# Substitutions in a nanobody directed at a Hypocreales reductase

The target is a reductase from Hypocreales, or possibly one domain of it.

Target sequence: MPRKSTTPSFSEKDIPDLKGYVIIVTGGNSGIGYETSFQLAKRGARVYIGGRSIKRVEDAIDQMNQAHGAKLDIRFLRLDLNDLK

Starting nanobody, numbered sequentially along the chain: QVQLVESGGGLVQAGGSLRLSCAASERSDSIKAVGWFRQAPGKEREFVAAIIIAYGVTDYADSVKGRFTISRDNNKNTISLQMNSLKPEDTAVYYCAAGLLNIIPTDSTKWDHWGQGTQVTVSS

This is the structural model for those sequences.
Amino acid sequence: MPRKSTTPSFSEKDIPDLKGYVIIVTGGNSGIGYETSFQLAKRGARVYIGGRSIKRVEDAIDQMNQAHGAKLDIRFLRLDLNDLK
Amino acid sequence: QVQLVESGGGLVQAGGSLRLSCAASERSDSIKAVGWFRQAPGKEREFVAAIIIAYGVTDYADSVKGRFTISRDNNKNTISLQMNSLKPEDTAVYYCAAGLLNIIPTDSTKWDHWGQGTQVTVSS
């Protein structure tokens, strides 16, 4: 049985309340990853955006916070090639 | 088939420490997260701590932050919960759970595999 998938590809109202959840989204600073991270965080999840550049990820977090109008629980997670083992 | 085995429970005086361990019966690459839950008599099973194995990302219930530490052991098939400064209210059966996604749900029904539990009793 697959675990709860938190990829909101269809509708924001289909995303359950995620208060207390911790979720990692790789590539979450751009494209589909950005929107996924944003939607999950709005539902109360603590989201780690995995990436190699803290600057790009922090810029994305700042943008999401501004768009939301309040601080979301979104954090940078450094990913190196060696972390993929 | 993956089976989880908890160990390290017991009786300890308040202020003491215990270290719980959770081991899988076989190495399984499909396990992405390991969590600890606990259940006191007459209460629902509650989240204690968890780790997403590949990334070392952890989370803790507010009631245990600063006292409990979840970590991965050297041989990589054992996840441990170091419990310091134990209080009588920490008395419960502690369960290890495994999940197949890089997610830490605090909802116990979202975990795939469960151990049988180990009793922790903290006397005053």

All structures and changes in binding described here are predictions, not measurements.

## Ile103Gln + Pro105Glu

In the binder's CDR3 loop, Ile103 rests against target Ile23 and Pro105 against target Tyr21. The predicted effect of substituting both is unfavorable for binding, and the starting design remains the parent sequence, the best so far. The candidate cannot be placed reliably on the target. Polar side chains may suit these largely nonpolar partners poorly, although either substitution could be responsible.

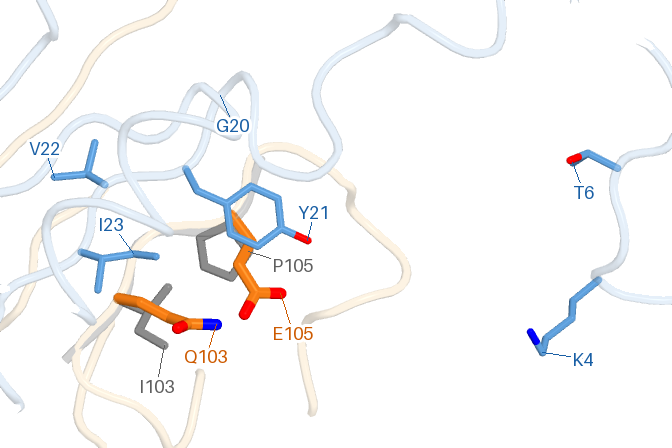
Ile103Gln + Pro105Glu near target Tyr21 and Ile23, with old side chains in gray, new ones in orange and target residues in blue. The close-ups each come from a single predicted structure, whose polar contacts are dashed; only those that persist from model to model count as bonds in the text.

## Tyr55Leu + Thr58Met

In CDR2, Tyr55 covers target Ile24, Leu77 and Leu79, while Thr58 only grazes target Arg46. As a result of these substitutions, predicted affinity decreases. No dependable binding mode emerges. Leucine is hydrophobic, but it may lack the reach and flat face with which tyrosine spans this patch.

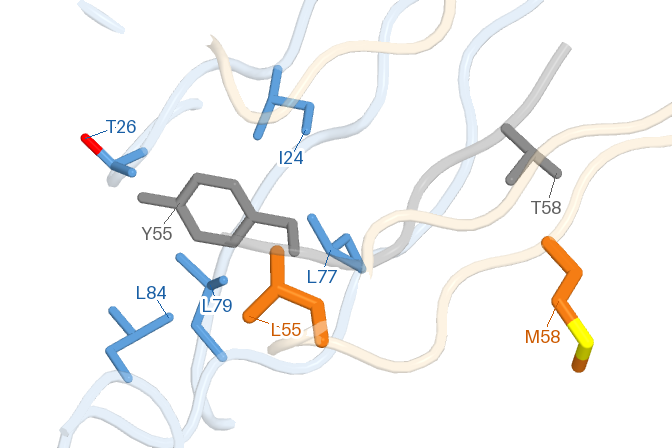
Tyr55Leu + Thr58Met, shown with target Ile24, Leu77 and Leu79.

## Asn102Ser + Ile104Leu

Asn102 of CDR3 lightly brushes target Val22, Ile23 and Ile24. Ile104 lies against target Val22, and their backbones share a hydrogen bond. The candidate's modelled grip is looser than the parent's, and its position is uncertain. Isoleucine branches at the β-carbon and favors an extended backbone, so leucine might pair less well with the target strand; the serine's part is unknown.

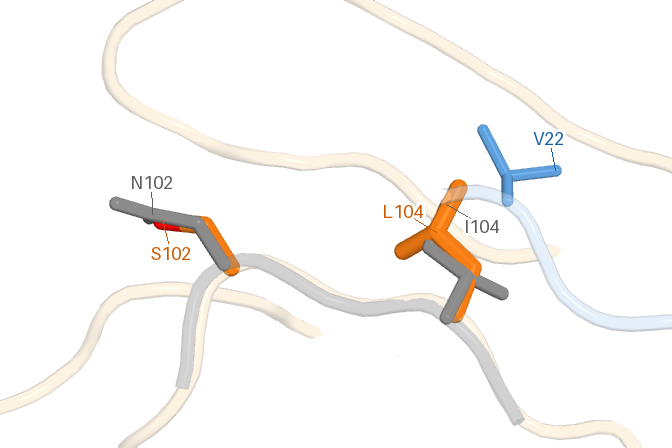
Asn102Ser + Ile104Leu, shown with target Val22.

## Asp107Asn + Asp112Glu

Of these CDR3 aspartates, Asp107 has marginal contact with target Tyr21 and Asp112 has no steady partner on the target. Computed affinity worsens with the substitutions. The complex is no longer modelled with confidence, a result that such peripheral contacts do not explain.

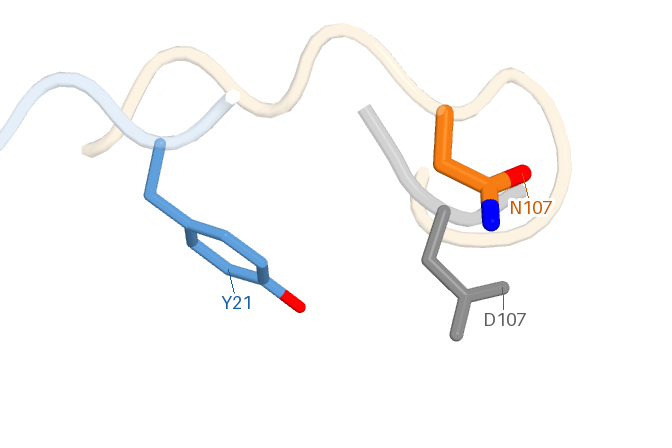
Asp107Asn beside target Tyr21.

## Tyr55Leu + Asp112Phe

Leucine again replaces the tyrosine lying over target Ile24, Leu77 and Leu79, now alongside a phenylalanine for the noncontacting Asp112. Compared with the parent sequence, the candidate ranks lower for predicted binding. It also lacks a reliable pose. The recurrence casts suspicion on Tyr55Leu, though position 112 has also been altered in another weaker candidate.

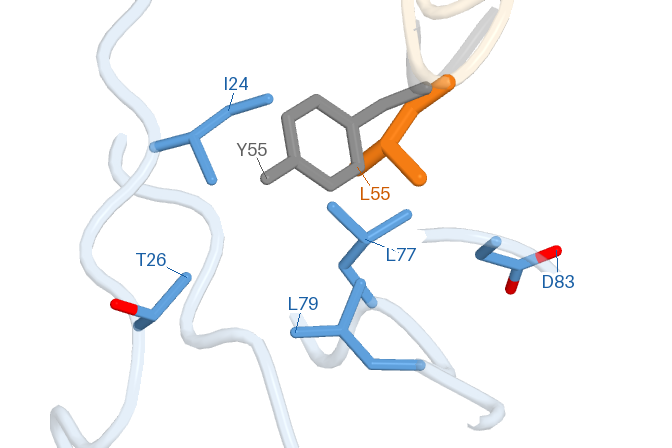
Tyr55Leu overlaid on the parent's pose, with target Ile24, Leu77 and Leu79.

## Ile104Ala + Asp112Gly

Ile104 meets target Val22 through both side chain and backbone, whereas Asp112 has no lasting target contact. Shortening both is predicted to be unfavorable for binding, and the model settles on no clear arrangement. Alanine removes most of the surface that meets target Val22, and glycine may make CDR3 more flexible; either could weaken the strand pairing.

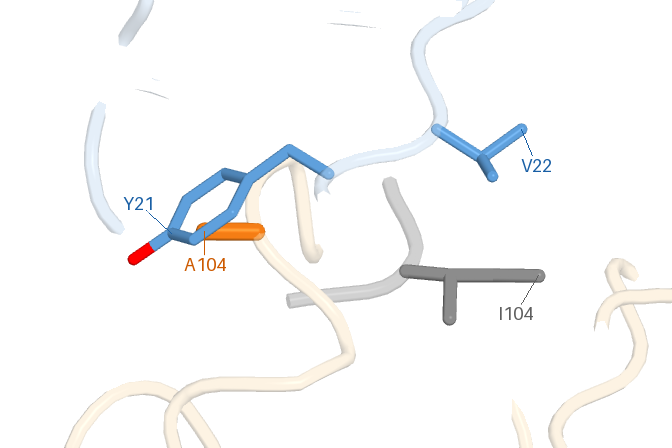
Ile104Ala overlaid on the parent's pose, with target Tyr21 and Val22.

## Val57Ile + Asn102Tyr

Val57 of CDR2 nestles against target Ile24, Tyr48 and Leu77, and Asn102 skims target residues 22 to 24. With these substitutions, predicted affinity roughly holds, and the parent sequence is retained. Ile57 keeps valine's partners, and Tyr102 leans on target Ile24. There appears to be room for an extra carbon at 57 and a ring at 102, with no net benefit from the pair.

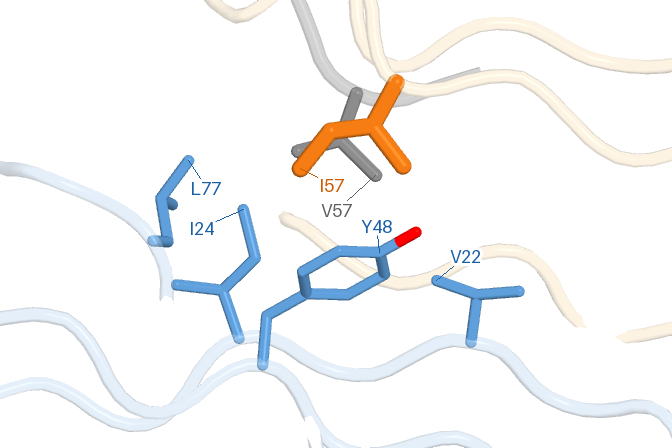
Val57Ile among target Ile24, Tyr48 and Leu77.

## Ala54Gly + Pro105Ser

Ala54 of CDR2 makes no consistent target contact, while Pro105 sits against target Tyr21. The candidate's predicted grip is far tighter than before, and it becomes the parent sequence. Gly54 still has no steady partner and Ser105 still meets target Tyr21, so these contacts alone do not explain the gain. Serine may free the backbone from proline's ring constraint just beside the strand pairing at Ile104. Glycine could likewise relax CDR2.

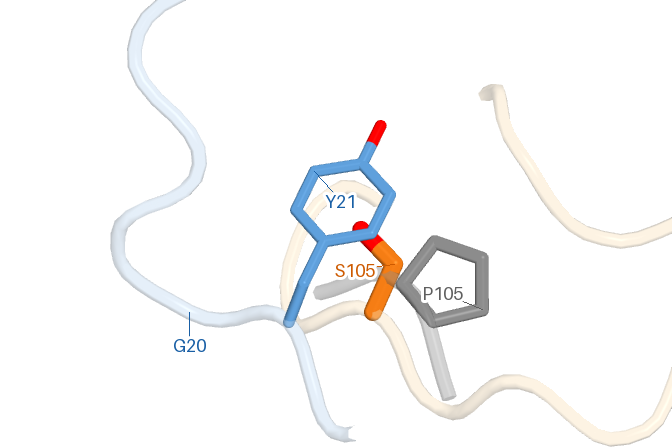
Pro105Ser beside target Gly20 and Tyr21.

## Val57Trp + Ile104Leu

Both original residues are β-branched: Val57 contacts target Ile24, Tyr48 and Leu77, and Ile104 pairs with target Val22. Computed affinity worsens sharply on replacing them, and no trustworthy pose remains. Tryptophan may overfill a site that accepts valine or isoleucine, but Ile104Leu has already accompanied a loss and could account for this one.

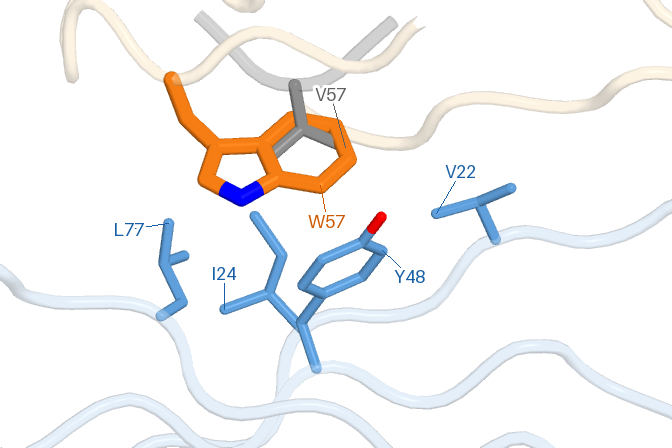
Val57Trp among target Val22, Ile24, Tyr48 and Leu77.

## Ile104Trp + Ser105Met

Ile104 and Ser105 lie against target Val22 and Tyr21, respectively. Measured against the parent's predicted binding, the candidate ranks far lower. Its placement on the target is unresolved. Two larger side chains in succession may prevent the close approach that backbone hydrogen bonding requires.

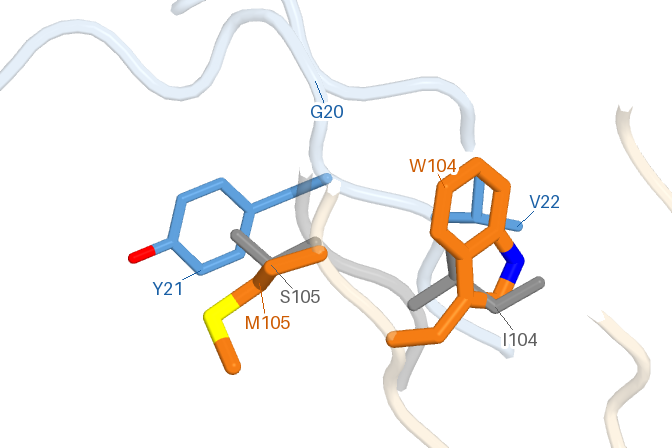
Ile104Trp + Ser105Met alongside target Gly20, Tyr21 and Val22.

## Tyr55Met + Lys110Leu

Tyr55 spans target Ile24, Leu77 and Leu79, and Lys110 of CDR3 just reaches target Tyr21. The predicted effect of this pair is strongly unfavorable for binding, with no convincing complex. Flexible methionine, like leucine, may be a poor stand-in for a rigid ring at 55, although a contribution from Leu110 cannot be excluded.

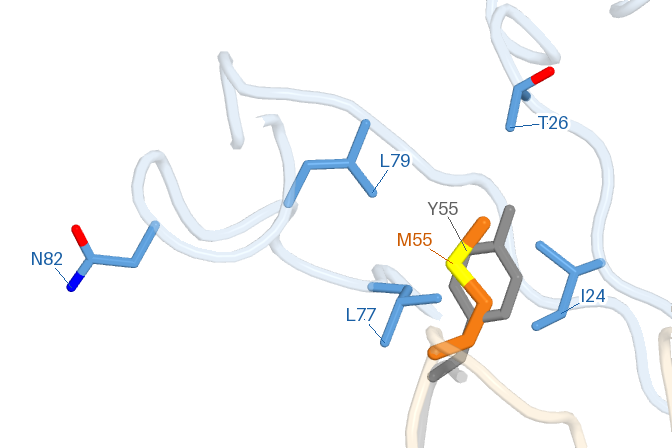
Tyr55Met, shown with target Ile24, Leu77 and Leu79.

## Ile104Ser + Ser105Pro

Serine replaces the isoleucine paired with target Val22, and proline returns in place of the serine against target Tyr21. As a result, predicted affinity falls steeply. The binding mode becomes indeterminate. The candidate gives up hydrophobic contact at 104 and restores a backbone constraint at 105, both plausible costs.

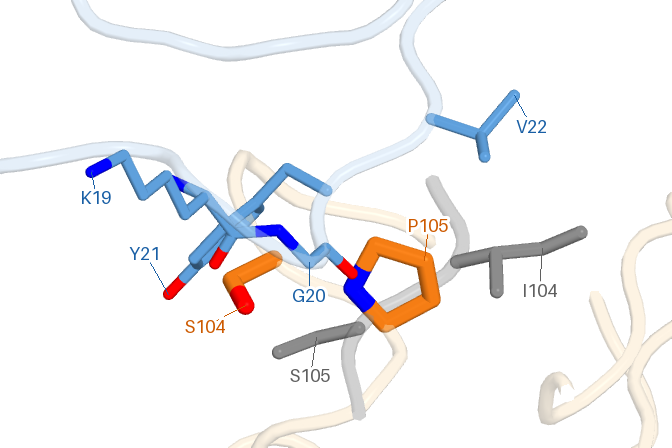
Ile104Ser + Ser105Pro overlaid on the parent's pose, with target Gly20, Tyr21 and Val22.

## Leu100Gly + Ser105Pro

Leu100 of CDR3 has no persistent target contact, and Ser105 adjoins target Tyr21. This candidate's modelled grip is looser than the parent's. Gly100 gains no partner and Pro105 still meets target Tyr21, but their neighbors change. Asn102 gains a backbone hydrogen bond with target Ile24, while Ile103 loses contact with target Tyr21 and Thr106 loses the backbone hydrogen bond it makes with target Gly20 in the parent. Proline may distort this end of the pairing, though the glycine could also contribute.

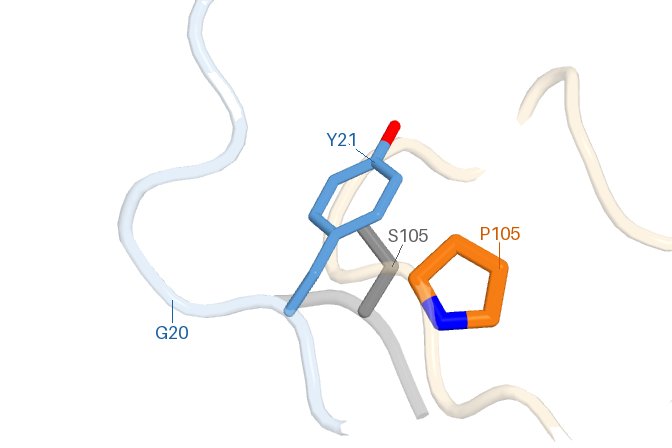
Ser105Pro beside target Gly20 and Tyr21.

## Thr106Arg + Lys110Tyr

Thr106 rests on target Gly20, in a loop just before the strand, and their backbones are hydrogen bonded. Lys110 makes only glancing contact with target Tyr21. Computed affinity improves with these substitutions, and both pass into the parent sequence.

Arg106 preserves threonine's contacts, as is reasonable for a bond made by the backbone. Tyr110 settles against target Tyr21 and forms a hydrogen bond, involving backbone, with target Lys4. Binder Asn102 also gains a backbone bond to target Ile24. The aromatic contact and longer pairing are plausible sources of the gain, which cannot be assigned to either substitution alone.

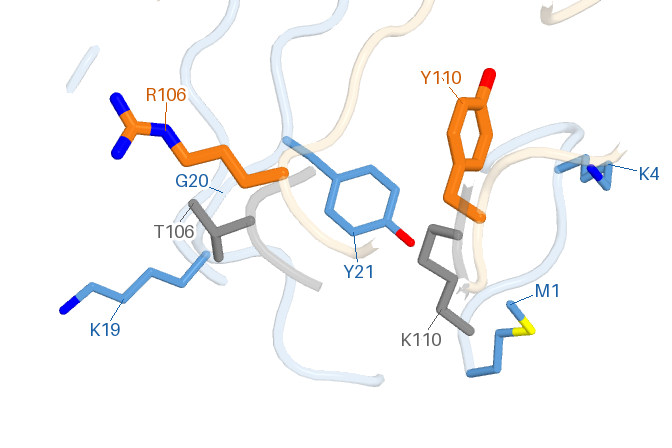
Thr106Arg + Lys110Tyr, shown with target Lys4, Gly20 and Tyr21.

## Asn102Gln + Ser105Phe

Asn102 now pairs backbone to backbone with target Ile24, and Ser105 remains against target Tyr21. Set beside the parent sequence, the candidate ranks much lower for predicted binding. It has no well-defined pose. Because position 102 has accommodated tyrosine, crowding by phenylalanine at 105 seems the likelier cause.

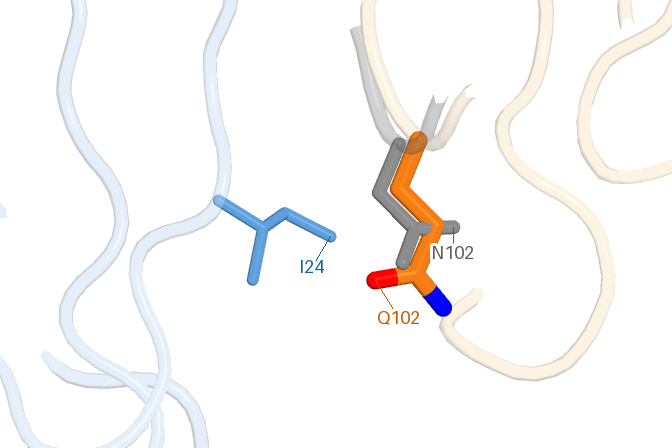
Asn102Gln beside target Ile24.

## Asn102Thr + Thr109Ser

Asn102 is hydrogen bonded through its backbone to target Ile24, while Thr109 of CDR3 has no stable target contact. The predicted effect of these substitutions is about neutral for binding, and they are not carried forward. Thr102 keeps the bond and Ser109 finds no partner, suggesting that the pairing at 102 does not require asparagine's side chain.

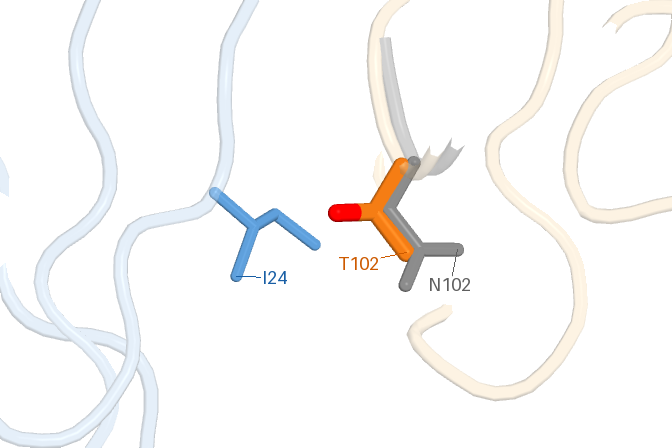
Asn102Thr beside target Ile24.

## Asp59Asn + Ser105Arg

Asp59 of CDR2 lies against target Val22 and forms a salt bridge with target Arg46; Ser105 contacts target Tyr21. As a result of the two substitutions, predicted affinity drops greatly. Asn59 and Arg105 still meet target Val22 and Tyr21, respectively, but the salt bridge is gone. Binder Arg106 also loses its backbone bond to target Gly20, and binder Tyr110 leaves target Tyr21. Both the missing charge and displacement of CDR3 by a long side chain may matter.

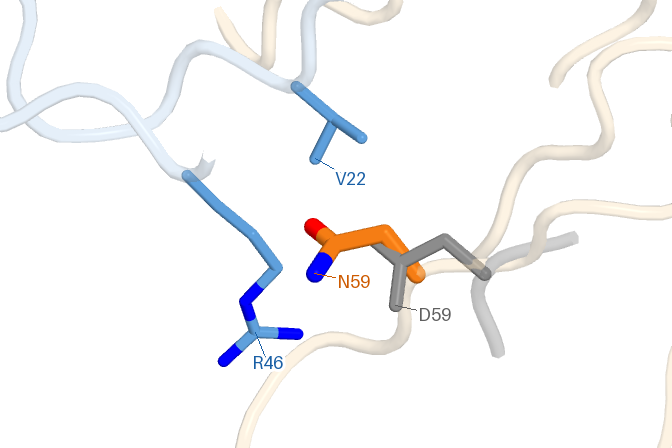
Asp59Asn, shown with target Val22 and Arg46.

## Asp59Leu + Ser105Phe

Hydrophobic residues replace the aspartate contacting target Val22 and Arg46 and the serine contacting target Tyr21. The candidate's predicted grip is much looser than the parent's, and it cannot be positioned with any certainty. Leucine offers no countercharge to target Arg46, but Ser105Phe has appeared in another large loss and may suffice as an explanation.

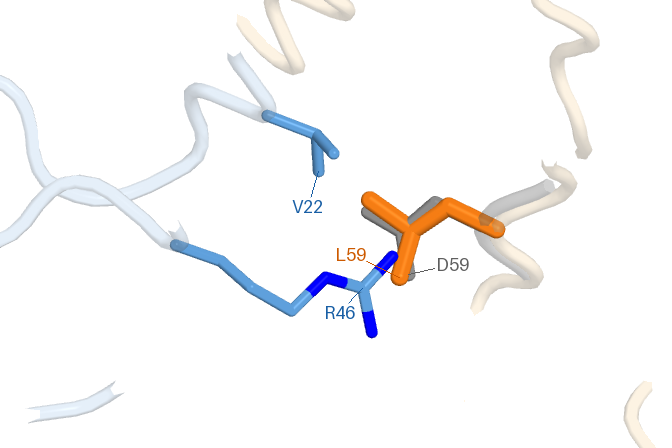
Asp59Leu overlaid on the parent's pose, with target Val22 and Arg46.

## Leu100Asn + Asn102Leu

Leu100 has no regular partner on the target, and Asn102 holds target Ile24 by a backbone hydrogen bond. Computed affinity improves with this exchange, and the candidate becomes the parent sequence. Leu102 retains the bond and adds side-chain contact with target Ile24, while Asn100 forms no steady contact. The added hydrophobic packing may help, but tyrosine reached the same residue without a net gain in an earlier parent. Leucine's shape, or the polar residue at 100, may therefore make the difference.

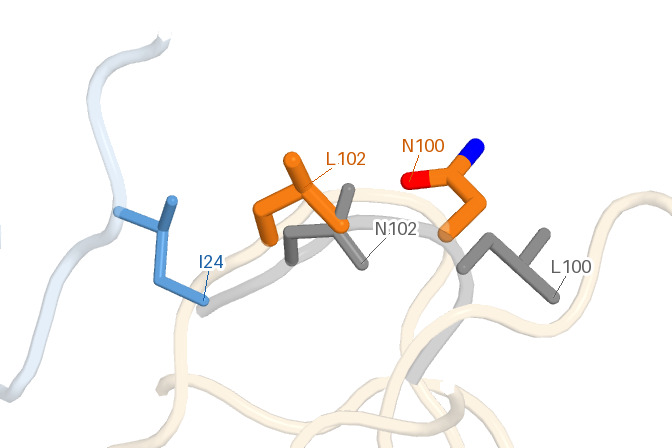
Leu100Asn + Asn102Leu, shown with target Ile24.

## The resulting design

The best design overall carries Ala54Gly + Leu100Asn + Asn102Leu + Pro105Ser + Thr106Arg + Lys110Tyr. Its predicted binding is far better than that of the starting nanobody, and its interface is modelled with confidence.

Final sequence: QVQLVESGGGLVQAGGSLRLSCAASERSDSIKAVGWFRQAPGKEREFVAAIIIGYGVTDYADSVKGRFTISRDNNKNTISLQMNSLKPEDTAVYYCAAGNLLIISRDSTYWDHWGQGTQVTVSS

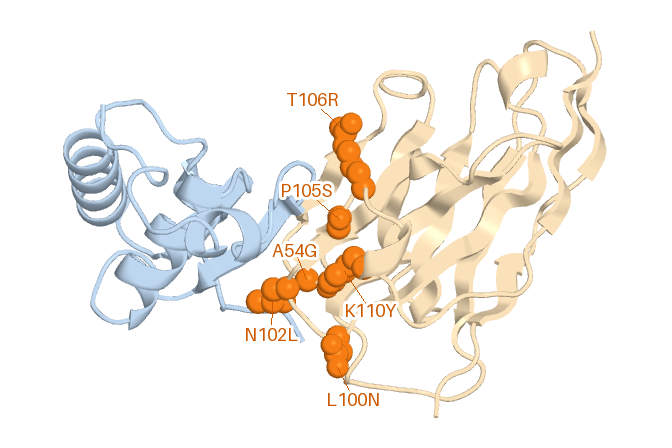
The whole final complex, with the target in pale blue, the binder in pale orange and side chains that differ from the start as orange spheres.

## What the predictions favor

Because every candidate carries two substitutions, preferences at single positions remain inferences. The predictions favor a CDR3 that runs along the target strand, with backbone hydrogen bonds from binder positions 102, 104 and 106 to target Ile24, Val22 and Gly20. Position 102 accepts several side chains, with leucine in the best design, and 106 accepts threonine or arginine. Isoleucine is favored at 103, against target Tyr21 and Ile23, and especially at 104, where every replacement accompanies a loss. Position 105 appears to need a small residue that leaves the backbone free, such as serine; proline and long or bulky side chains are best avoided. Tyrosine at 110 provides further contact with target Tyr21.

In CDR2, the predictions favor covering the hydrophobic patch around target Ile24 with Ile52, Tyr55 and a compact, branched residue at 57, either valine or isoleucine. Leucine or methionine at 55 and tryptophan at 57 appear only in weaker candidates, whereas glycine at 54 accompanies a large gain. Aspartate is the safer choice at 59, against target Val22, although its salt bridge to target Arg46 is not evident in the final model. Asp112 is also best retained: it has no steady target contact, yet every candidate that alters it is predicted to bind less well.